Scientist: What is the target here, and what am I comparing against what?

Colleague: The target is a Ger(x)C family spore germination C-terminal domain-containing protein from Bacillus, and the chain used may be just one domain of it. The binder is a three-helix miniprotein of 63 residues. Both the structures and the binding effects we discuss are computed predictions; none of them has been measured.

Scientist: These are the two sequences I have.
Target: MIEKPKITISPIMSSKPILFNIRVEVQAGINEKIKEISDKELITKTEDIIKLEILKSFEKGIEINADIYKLGESLYRQNPRKWKEEVKTDSFYLNEHSIKNLKVKVNLVNSGKLKNQDGS
Starting binder, the first reference: SNMSFYNFIKKLAEFLSIEFGILLIKEITEILEKEAEKTGDEEIKEVVKKLKEEEEKLKKKLQ

Predicted structure:
Amino acid sequence: MIEKPKITISPIMSSKPILFNIRVEVQAGINEKIKEISDKELITKTEDIIKLEILKSFEKGIEINADIYKLGESLYRQNPRKWKEEVKTDSFYLNEHSIKNLKVKVNLVNSGKLKNQDGS
Amino acid sequence: SNMSFYNFIKKLAEFLSIEFGILLIKEITEILEKEAEKTGDEEIKEVVKKLKEEEEKLKKKLQ
Repeated sequence: MIEKPKITISPIMSSKPILFNIRVEVQAGINEKIKEISDKELITKTEDIIKLEILKSFEKGIEINADIYKLGESLYRQNPRKWKEEVKTDSFYLNEHSIKNLKVKVNLVNSGKLKNQDGS
Repeated sequence: SNMSFYNFIKKLAEFLSIEFGILLIKEITEILEKEAEKTGDEEIKEVVKKLKEEEEKLKKKLQ
């Protein structure tokens, strides 16, 4: 079962223009049979491809003047005073470099252990 | 309840754009092919077969 991703957007208030760190966490339960392979290599490749998708989608959004991940809204919710200051001085803008750090973490958990406890 | 690794990758590829879904399947299949060759694991070979079928299905959608 794939759980809903947990997305954390962290504005860097000291940057000009304001940049954003983004962390995406994905969790899924899988059976134990795949654990014989290097989980780290599979997990890392999956994380890299999700990261590429996020970055390319953001770039395409920028090309059509769309803030598809609502980074501006996130800034407003977290620091409305800074948002108003940026708007008043016409200092808020986004470009393809606005995401400074993107971390994607994929957690594959073995939910088969819970079934073993039931012992039918 | 558990899902198979195949179903995890298939669902994740469906969530991504079709181009990146294809890339995910291709890259994961390459890793699993090497592991299947190294270990002779028949269950990994079956996952590889299913992933290759899914890759071809997605490529047809892309044209």
Where on the target does the binder sit?

Colleague: Mostly along one target helix, where L42, T46, I49, I50 and L52 give a greasy surface and E41, K45, E53 and K56 add charge. Beside it lie strand residues V26, A28, I30 and L108, and the loops holding M1, I2 and N31 to K35. Binder helices 1 and 2 make most of the contacts, helped by the loop before helix 1.

Scientist: The first round is F15L/F20Y/L62K. F20, on helix 2, rests against the target's L52, E53 and K56; F15 on helix 1 and L62 on helix 3 have no steady target contact. I was wondering whether you might tell me if this makes the binder a weaker one.

Colleague: Not weaker; stronger, by prediction, so it becomes the reference. Y20 keeps those contacts and adds I49, L15 only grazes I2, and K62 stays off the target. Tyrosine keeps the aromatic ring and adds a polar group, which plausibly suits a mixed greasy and charged patch. Still, three replacements came together, so none can claim the gain.

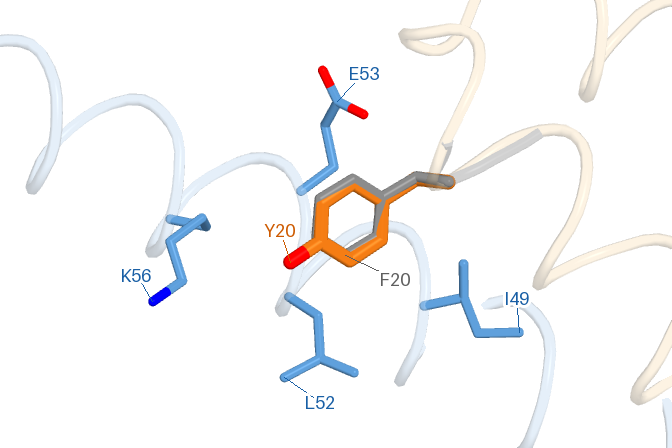
Close-up of F20Y, with the old side chain in gray, the new one in orange and target residues I49, L52, E53 and K56 in blue. In every panel, a dashed line is a polar contact in that particular model; some don't hold up in repeat predictions, and the text doesn't count them.

Scientist: Next is L15A/L16F/I31V. L15 grazes I2, L16 in the loop between helices 1 and 2 sits on E53, and I31 on helix 2 covers E41, L42 and K45. Kindly let me know what you would expect this to do to the strength of binding, if anything.

Colleague: Probably weaken it, and by a lot; the reference stays. A15 loses its touch on I2, F16 spreads over I49, I50 and E53, and V31 keeps all its contacts. Nearby, E27 and I28 lose K45. The changes in side-chain size may unsettle the fit, but the round can't say which one matters.

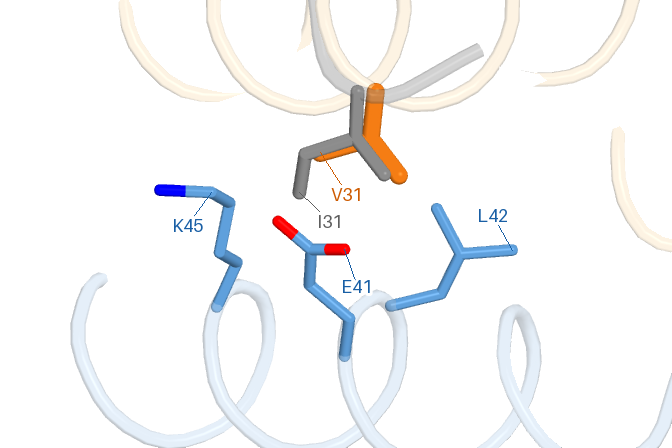
Close-up of I31V, with target residues E41, L42 and K45.

Scientist: Now F5L alone. F5, on helix 1, lies against the target's I34, L42 and L108. Does the replacement weaken the interaction between the binder and the target?

Colleague: No, the interaction is predicted to tighten, and L5 joins the reference. L5 contacts I30 and L42, and its backbone hydrogen-bonds to E32. The side chain of E35 now hydrogen-bonds to the backbone of K35, though F8 loses V106 and I31 loses L42 and K45. A smaller greasy side chain probably lets the binder settle better here.

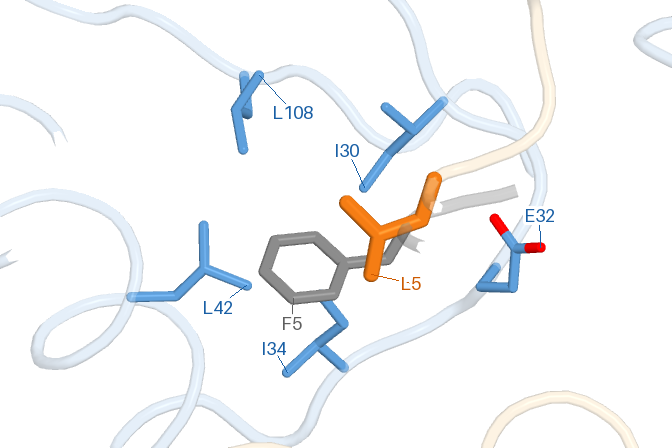
Close-up of F5L, with target residues I30, E32, I34, L42 and L108.

Scientist: Then E35I/V47S. E35, on helix 2, contacts K35 and S38, with side-chain hydrogen bonds to S38 and to the backbone of K35. V47, on helix 3, leans on E32. Which direction does binding move?

Colleague: Downward, steeply, in the prediction, so the reference holds. The model no longer places the binder reliably, so there are no new contacts to read. Isoleucine cannot make the hydrogen bonds that glutamate's side chain made, which is a likely part of the loss. V47S may contribute too.

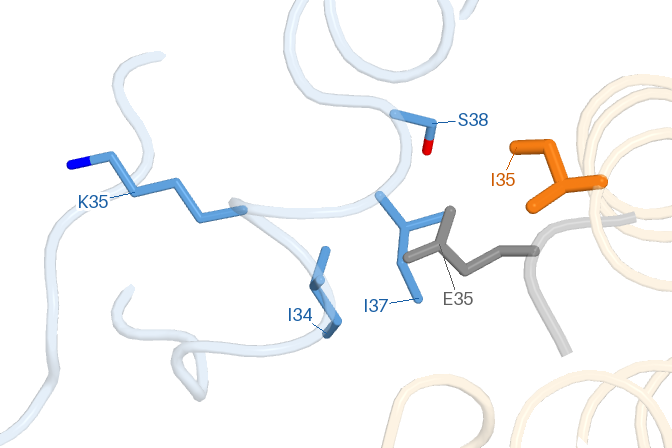
Close-up of E35I, with target residues I34, K35, I37 and S38.

Scientist: S4E next. S4, in the loop before helix 1, only brushes the target's N31 and E32. Does this replacement improve binding, or is it a liability?

Colleague: It's a serious liability, as modelled, and the reference is unchanged. E4 brushes N31 only, and the whole binder shifts. N2 loses G29 and I30, and M3 loses its backbone pairing with G29; new contacts from F8 to I30, I9 to L42 and L12 to T46 don't make up for it. A negative charge placed near the target's E32 is probably repelled.

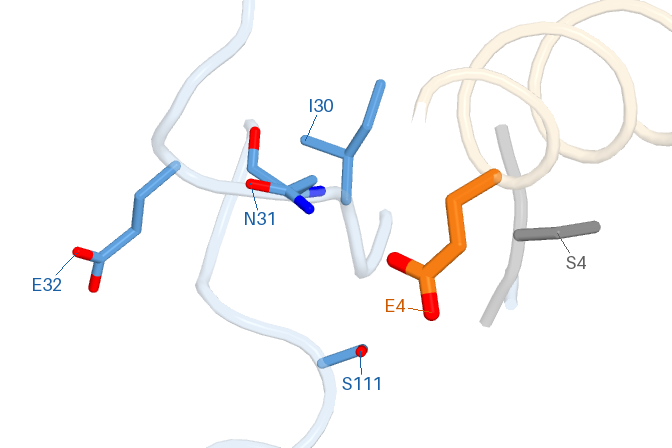
Close-up of S4E, with target residues I30, N31, E32 and S111.

Scientist: Take Y20I/E30K. Y20 covers I49, L52, E53 and K56, while E30, also on helix 2, has no steady contact. Is the interaction with the target likely to be reinforced?

Colleague: Yes, likely reinforced, on the model's account, and both replacements enter the reference. I20 keeps L52 and E53 but gives up I49 and K56, and K30 still touches nothing steadily. The contacts therefore don't explain the gain, and the round doesn't separate the two replacements. It does suggest that position 20 needs no aromatic ring.

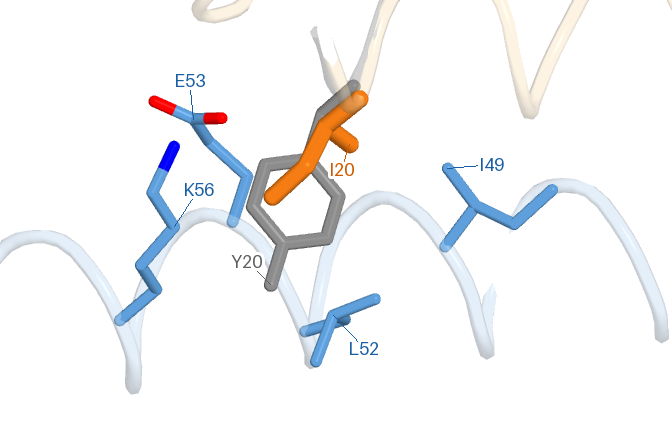
Close-up of Y20I, with target residues I49, L52, E53 and K56.

Scientist: E43Y is on its own. E43, on helix 3, barely reaches the target's E32. I was wondering whether this makes the binder a weaker one.

Colleague: Yes, a weaker binder, by prediction, so the reference stays. Y43 makes no steady contact, and losses appear elsewhere: L5 from I30, K11 from I2 and I31 from S38. The bulkier tyrosine may push the binder slightly out of its best position.

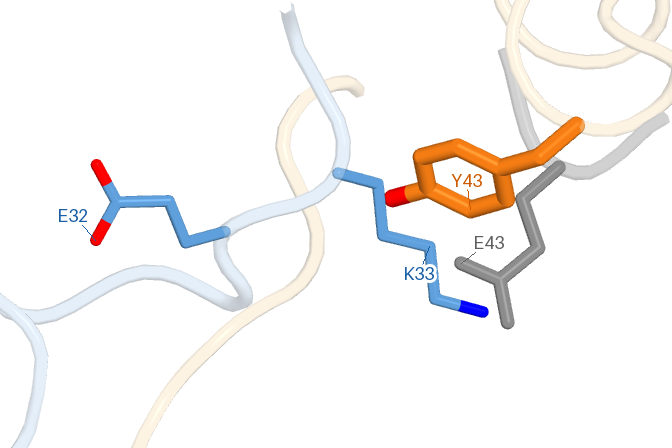
Close-up of E43Y, with target residues E32 and K33.

Scientist: Now three trims on helix 2, L24A/I28V/I31V. L24 sits on T46 and I49, I28 on L42 and K45, and I31 on S38, E41, L42 and K45. What would you expect of the binding strength?

Colleague: Probably a large weakening, so the reference is kept. No dependable placement of the binder comes back. All three replacements remove greasy bulk from the face that meets the target helix, which likely leaves it poorly filled. How much each one costs is unknown.

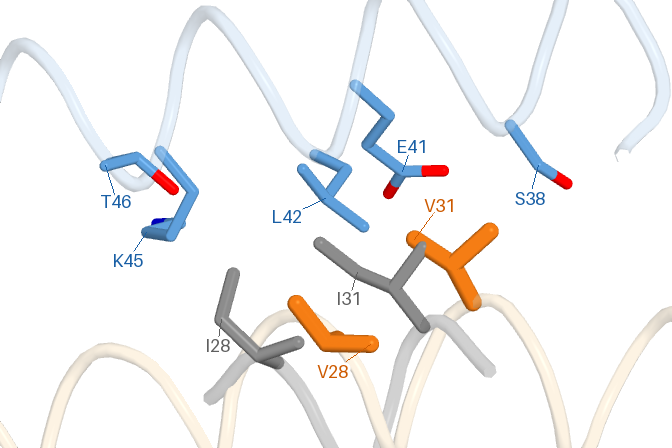
Close-up of I31V and I28V, laid onto the earlier design's pose, with target residues S38, E41, L42, K45 and T46.

Scientist: Same helix, L23P/I28L/L32Y. L23 touches I49, I28 touches L42 and K45, and L32 touches L42. Does this weaken the interaction?

Colleague: Yes, the model has it weakening severely, and the reference remains. The binding position is again unresolved. Proline disrupts helices, so L23P is a likely culprit, but the other two replacements can't be cleared.

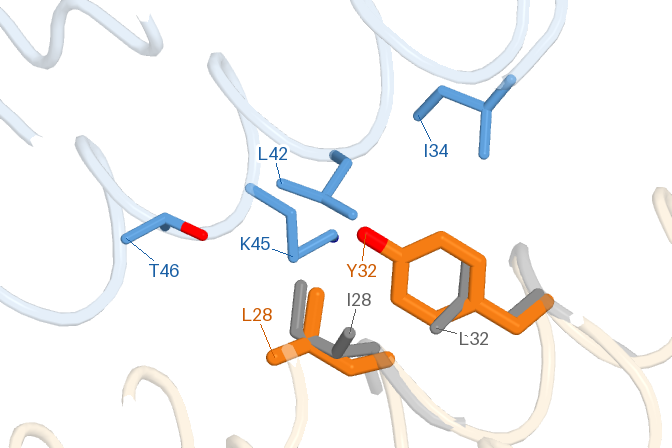
Close-up of I28L and L32Y, laid onto the earlier design's pose, with target residues I34, L42, K45 and T46.

Scientist: I31D, alone. I31 lies over the target's S38, E41, L42 and K45. Which direction does binding move?

Colleague: Sharply downward, as predicted, and here a single replacement is responsible. The reference stays, and the model finds no trustworthy pose. Aspartate puts a negative charge where a greasy side chain met L42, with the target's E41 close by. Having K45 nearby evidently doesn't compensate.

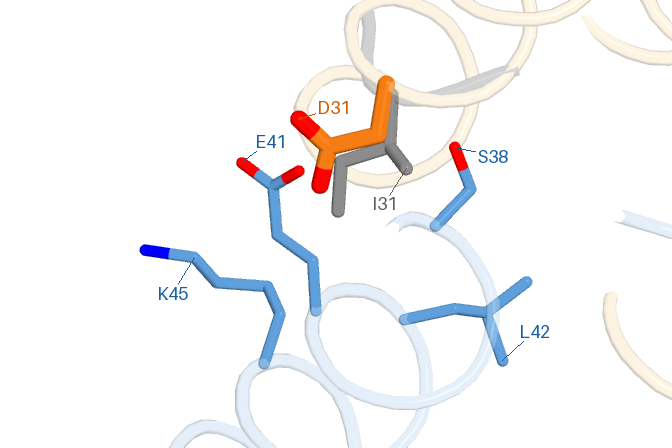
Close-up of I31D, laid onto the earlier design's pose, with target residues S38, E41, L42 and K45.

Scientist: I20M/L23K. I20 contacts L52 and E53, and L23 contacts I49. Does the pair improve binding, or is it a liability?

Colleague: Neither; it's predicted to be about neutral, so the reference isn't replaced. M20 meets I49 and E53, and K23 still covers I49. Some contacts go: I28 with K45, L32 with L42 and E35 with S38. Methionine and lysine both have long, flexible side chains, which may be enough to keep I49 covered.

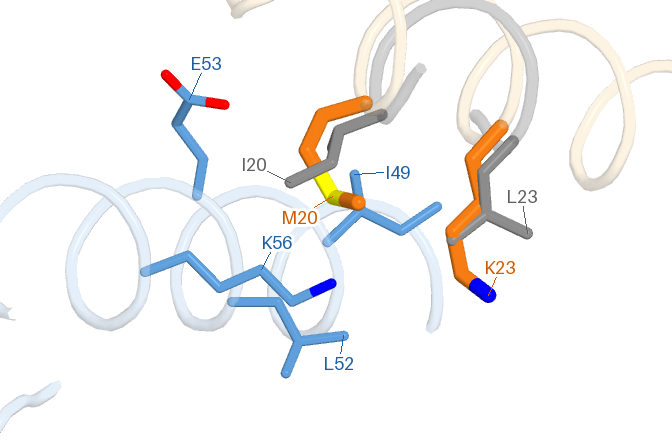
Close-up of I20M and L23K, with target residues I49, L52, E53 and K56.

Scientist: N2P/D41E moves to the loops. N2, near the start of the chain, rests on G29 and I30; the binder's D41, between helices 2 and 3, grazes K33. Is the interaction likely to be reinforced?

Colleague: No, likely undermined, and badly, according to the model. The reference stands. Neither P2 nor the binder's new E41 has a steady target contact. M3 loses M1, I2 and its backbone pairing with G29, while the binder's K34 gains a salt bridge with the target's own E41. Proline's rigidity may spoil the path of the first loop, though D41E came with it.

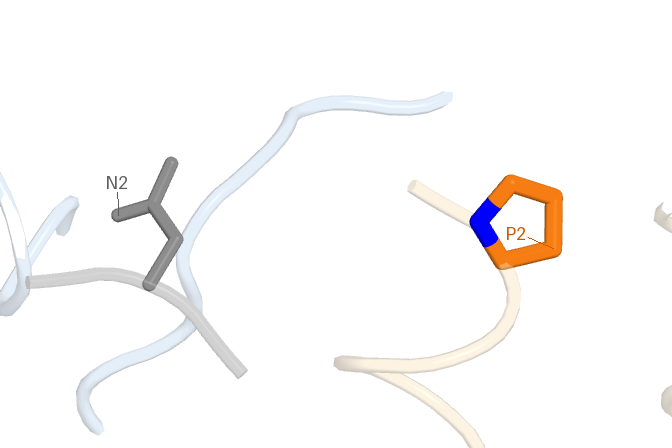
Close-up of N2P, with the old binder laid onto the new pose and no target residue close enough to be drawn.

Scientist: L24V/E35D makes two small cuts on helix 2. L24 covers T46 and I49; E35 touches I34, K35 and S38, with side-chain hydrogen bonds to S38 and the backbone of K35. Is the result a weaker binder?

Colleague: Yes, a far weaker binder, in the prediction, and the reference is unchanged. The binder's placement can't be trusted. Aspartate keeps the charge but is shorter, so it may not reach the partners glutamate had. Valine also fills less space than leucine, and the two effects aren't separated.

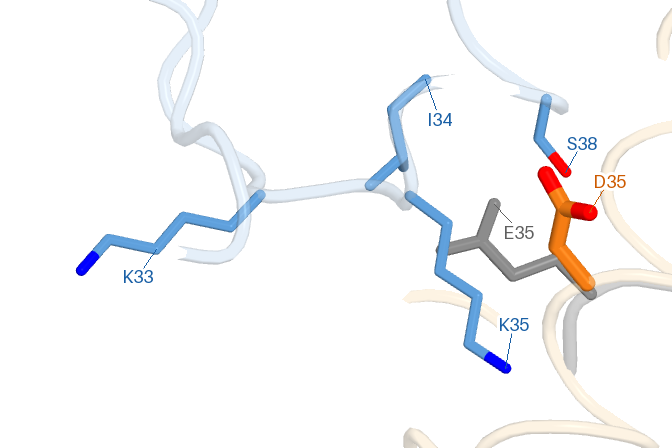
Close-up of E35D, laid onto the earlier design's pose, with target residues K33, I34, K35 and S38.

Scientist: M3L/F8Y. M3 sits on M1 and I2, with backbone pairing to G29 and N31. F8, on helix 1, is surrounded by I2, V26, A28 and L108. What do you expect this to do to binding?

Colleague: Probably weaken it greatly, so the reference holds. No reliable contacts can be read from the model. Tyrosine brings a polar hydroxyl into a greasy pocket, a plausible cost, but M3L could share the blame.

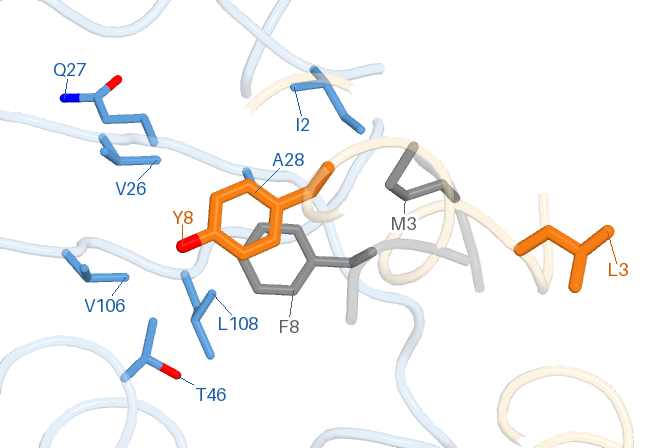
Close-up of F8Y and M3L, with target residues I2, V26, Q27, A28, T46, V106 and L108.

Scientist: L12Y/L23F adds two rings. L12, on helix 1, touches I50, and L23 touches I49. Does that weaken the interaction?

Colleague: Yes, very much so, by prediction, and the reference stays put. The model doesn't settle on a binding position. Both new side chains are larger than leucine, so crowding against the target helix is a reasonable guess, with no way to tell which is worse.

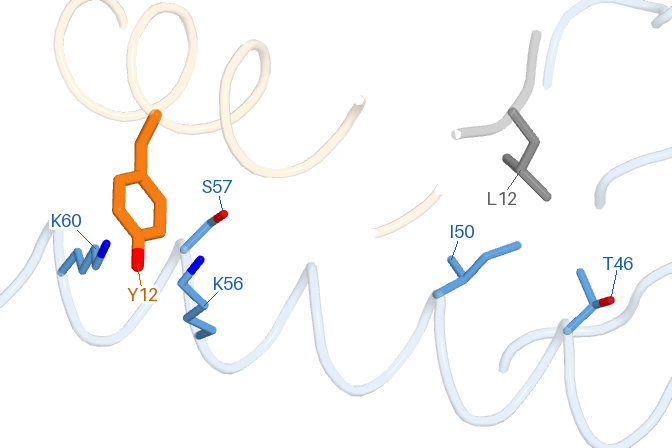
Close-up of L12Y, laid onto the earlier design's pose, with target residues T46, I50, K56, S57 and K60.

Scientist: M3G/L5Q/S17T. M3 has the contacts you just heard; L5 meets I30 and L42, with its backbone bonded to E32; S17, in the loop before helix 2, hydrogen-bonds to E53 through both backbone and side chain. Which way does binding go?

Colleague: Far downward, the model says, leaving the reference as it was. The new contacts are undefined. Glycine removes M3's side chain and glutamine puts a polar group against I30 and L42, so lost greasy contact is the likely theme. The share of each, S17T included, is open.

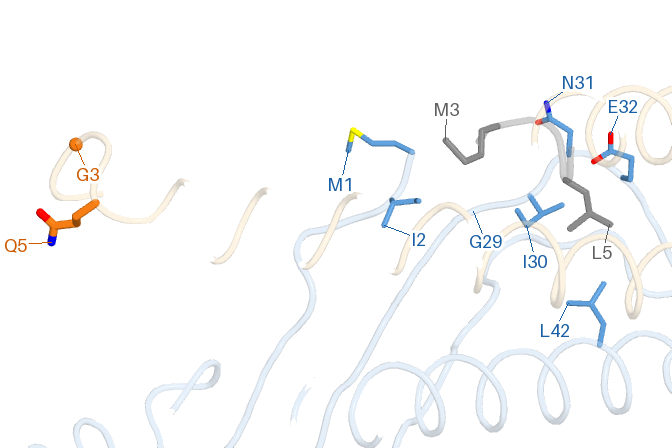
Close-up of L5Q and M3G, laid onto the earlier design's pose, with target residues M1, I2, G29, I30, N31, E32 and L42.

Scientist: L16A/L23I. L16 rests on E53 and L23 on I49. An improvement or a liability?

Colleague: A heavy liability, as computed, and the reference is kept. Once more there is no pose to rely on. Alanine is much smaller than leucine and probably leaves a gap at position 16. L23I keeps the greasy character, but its effect isn't isolated.

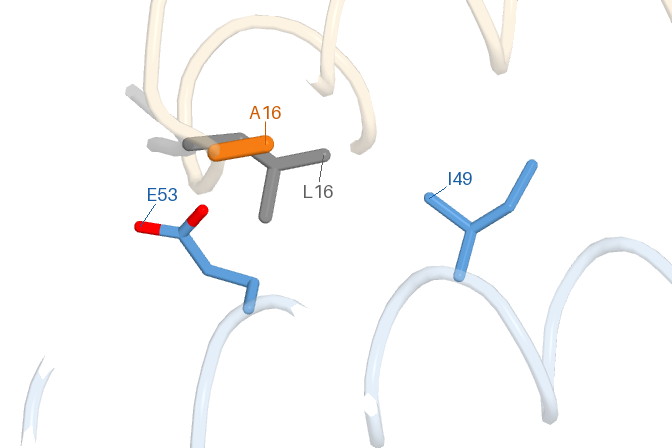
Close-up of L16A, with target residues I49 and E53.

Scientist: S17K/I20L/D41S. S17 has its two hydrogen bonds to E53, I20 sits on L52 and E53, and the binder's D41 grazes K33. Is binding likely to be reinforced?

Colleague: No, likely undermined, and strongly, in the model's view. The reference is not replaced, and the contacts are again unresolved. Lysine's charge should be welcome near E53, so charge doesn't explain the loss; swapping a small serine for a long side chain might. The three replacements can't be told apart.

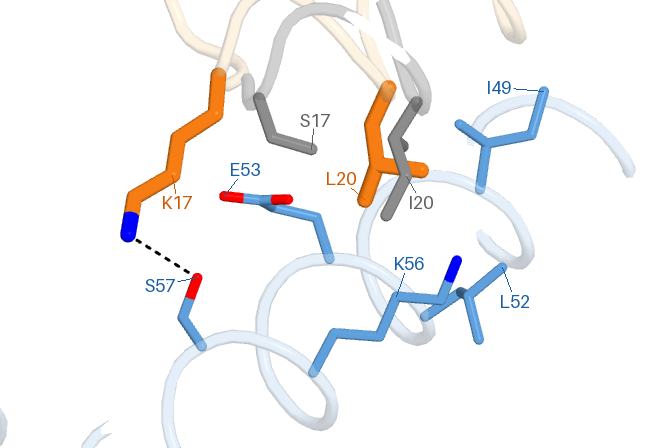
Close-up of I20L and S17K, with target residues I49, L52, E53, K56 and S57.

Scientist: So which design stands as the overall best?

Colleague: The one reached with Y20I/E30K. Relative to the start it carries F5L, F15L, F20I, E30K and L62K, and it is predicted to bind far more strongly.
Final binder: SNMSLYNFIKKLAELLSIEIGILLIKEITKILEKEAEKTGDEEIKEVVKKLKEEEEKLKKKKQ

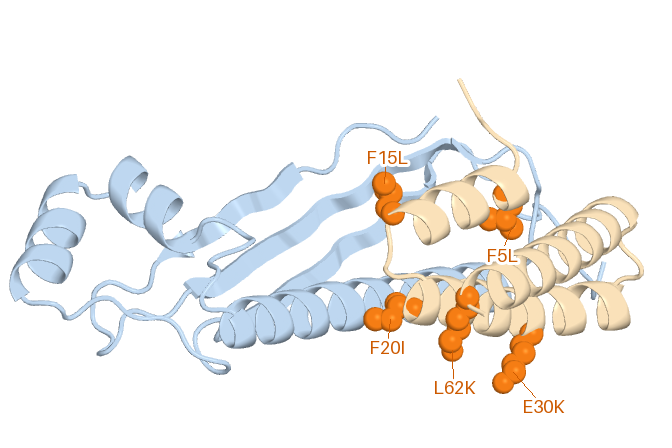
The whole final complex, target in pale blue and binder in pale orange, with side chains that differ from the start shown as orange spheres.

Scientist: What does this target want from a binder, then?

Colleague: The predictions favor a greasy face on helix 2, with L24, I28, I31 and L32 lying along L42, K45, T46 and I49. The firmest lesson there is to keep acid out of position 31; trimming or reshaping this face also fails, but only in combined rounds.

On helix 1, position 5 favors leucine over phenylalanine. F8 fills the pocket of I2, V26, A28 and L108, and L12 covers I50; aromatic replacements with a hydroxyl at either place appear only in losing combinations.

At position 35, glutamate looks best, since both isoleucine and the shorter aspartate come with large predicted losses, each alongside another replacement. Position 20 is more forgiving: phenylalanine, tyrosine, isoleucine and methionine all appear in workable designs, while leucine was seen only in a losing trio. Position 23 accepts lysine next to M20, but proline there is best avoided.

In the loops, keep a negative charge away from position 4, near the target's E32. Leave N2, M3, L16 and S17 alone unless each is tested singly, because their losses all came in company. On helix 3, avoid tyrosine at position 43.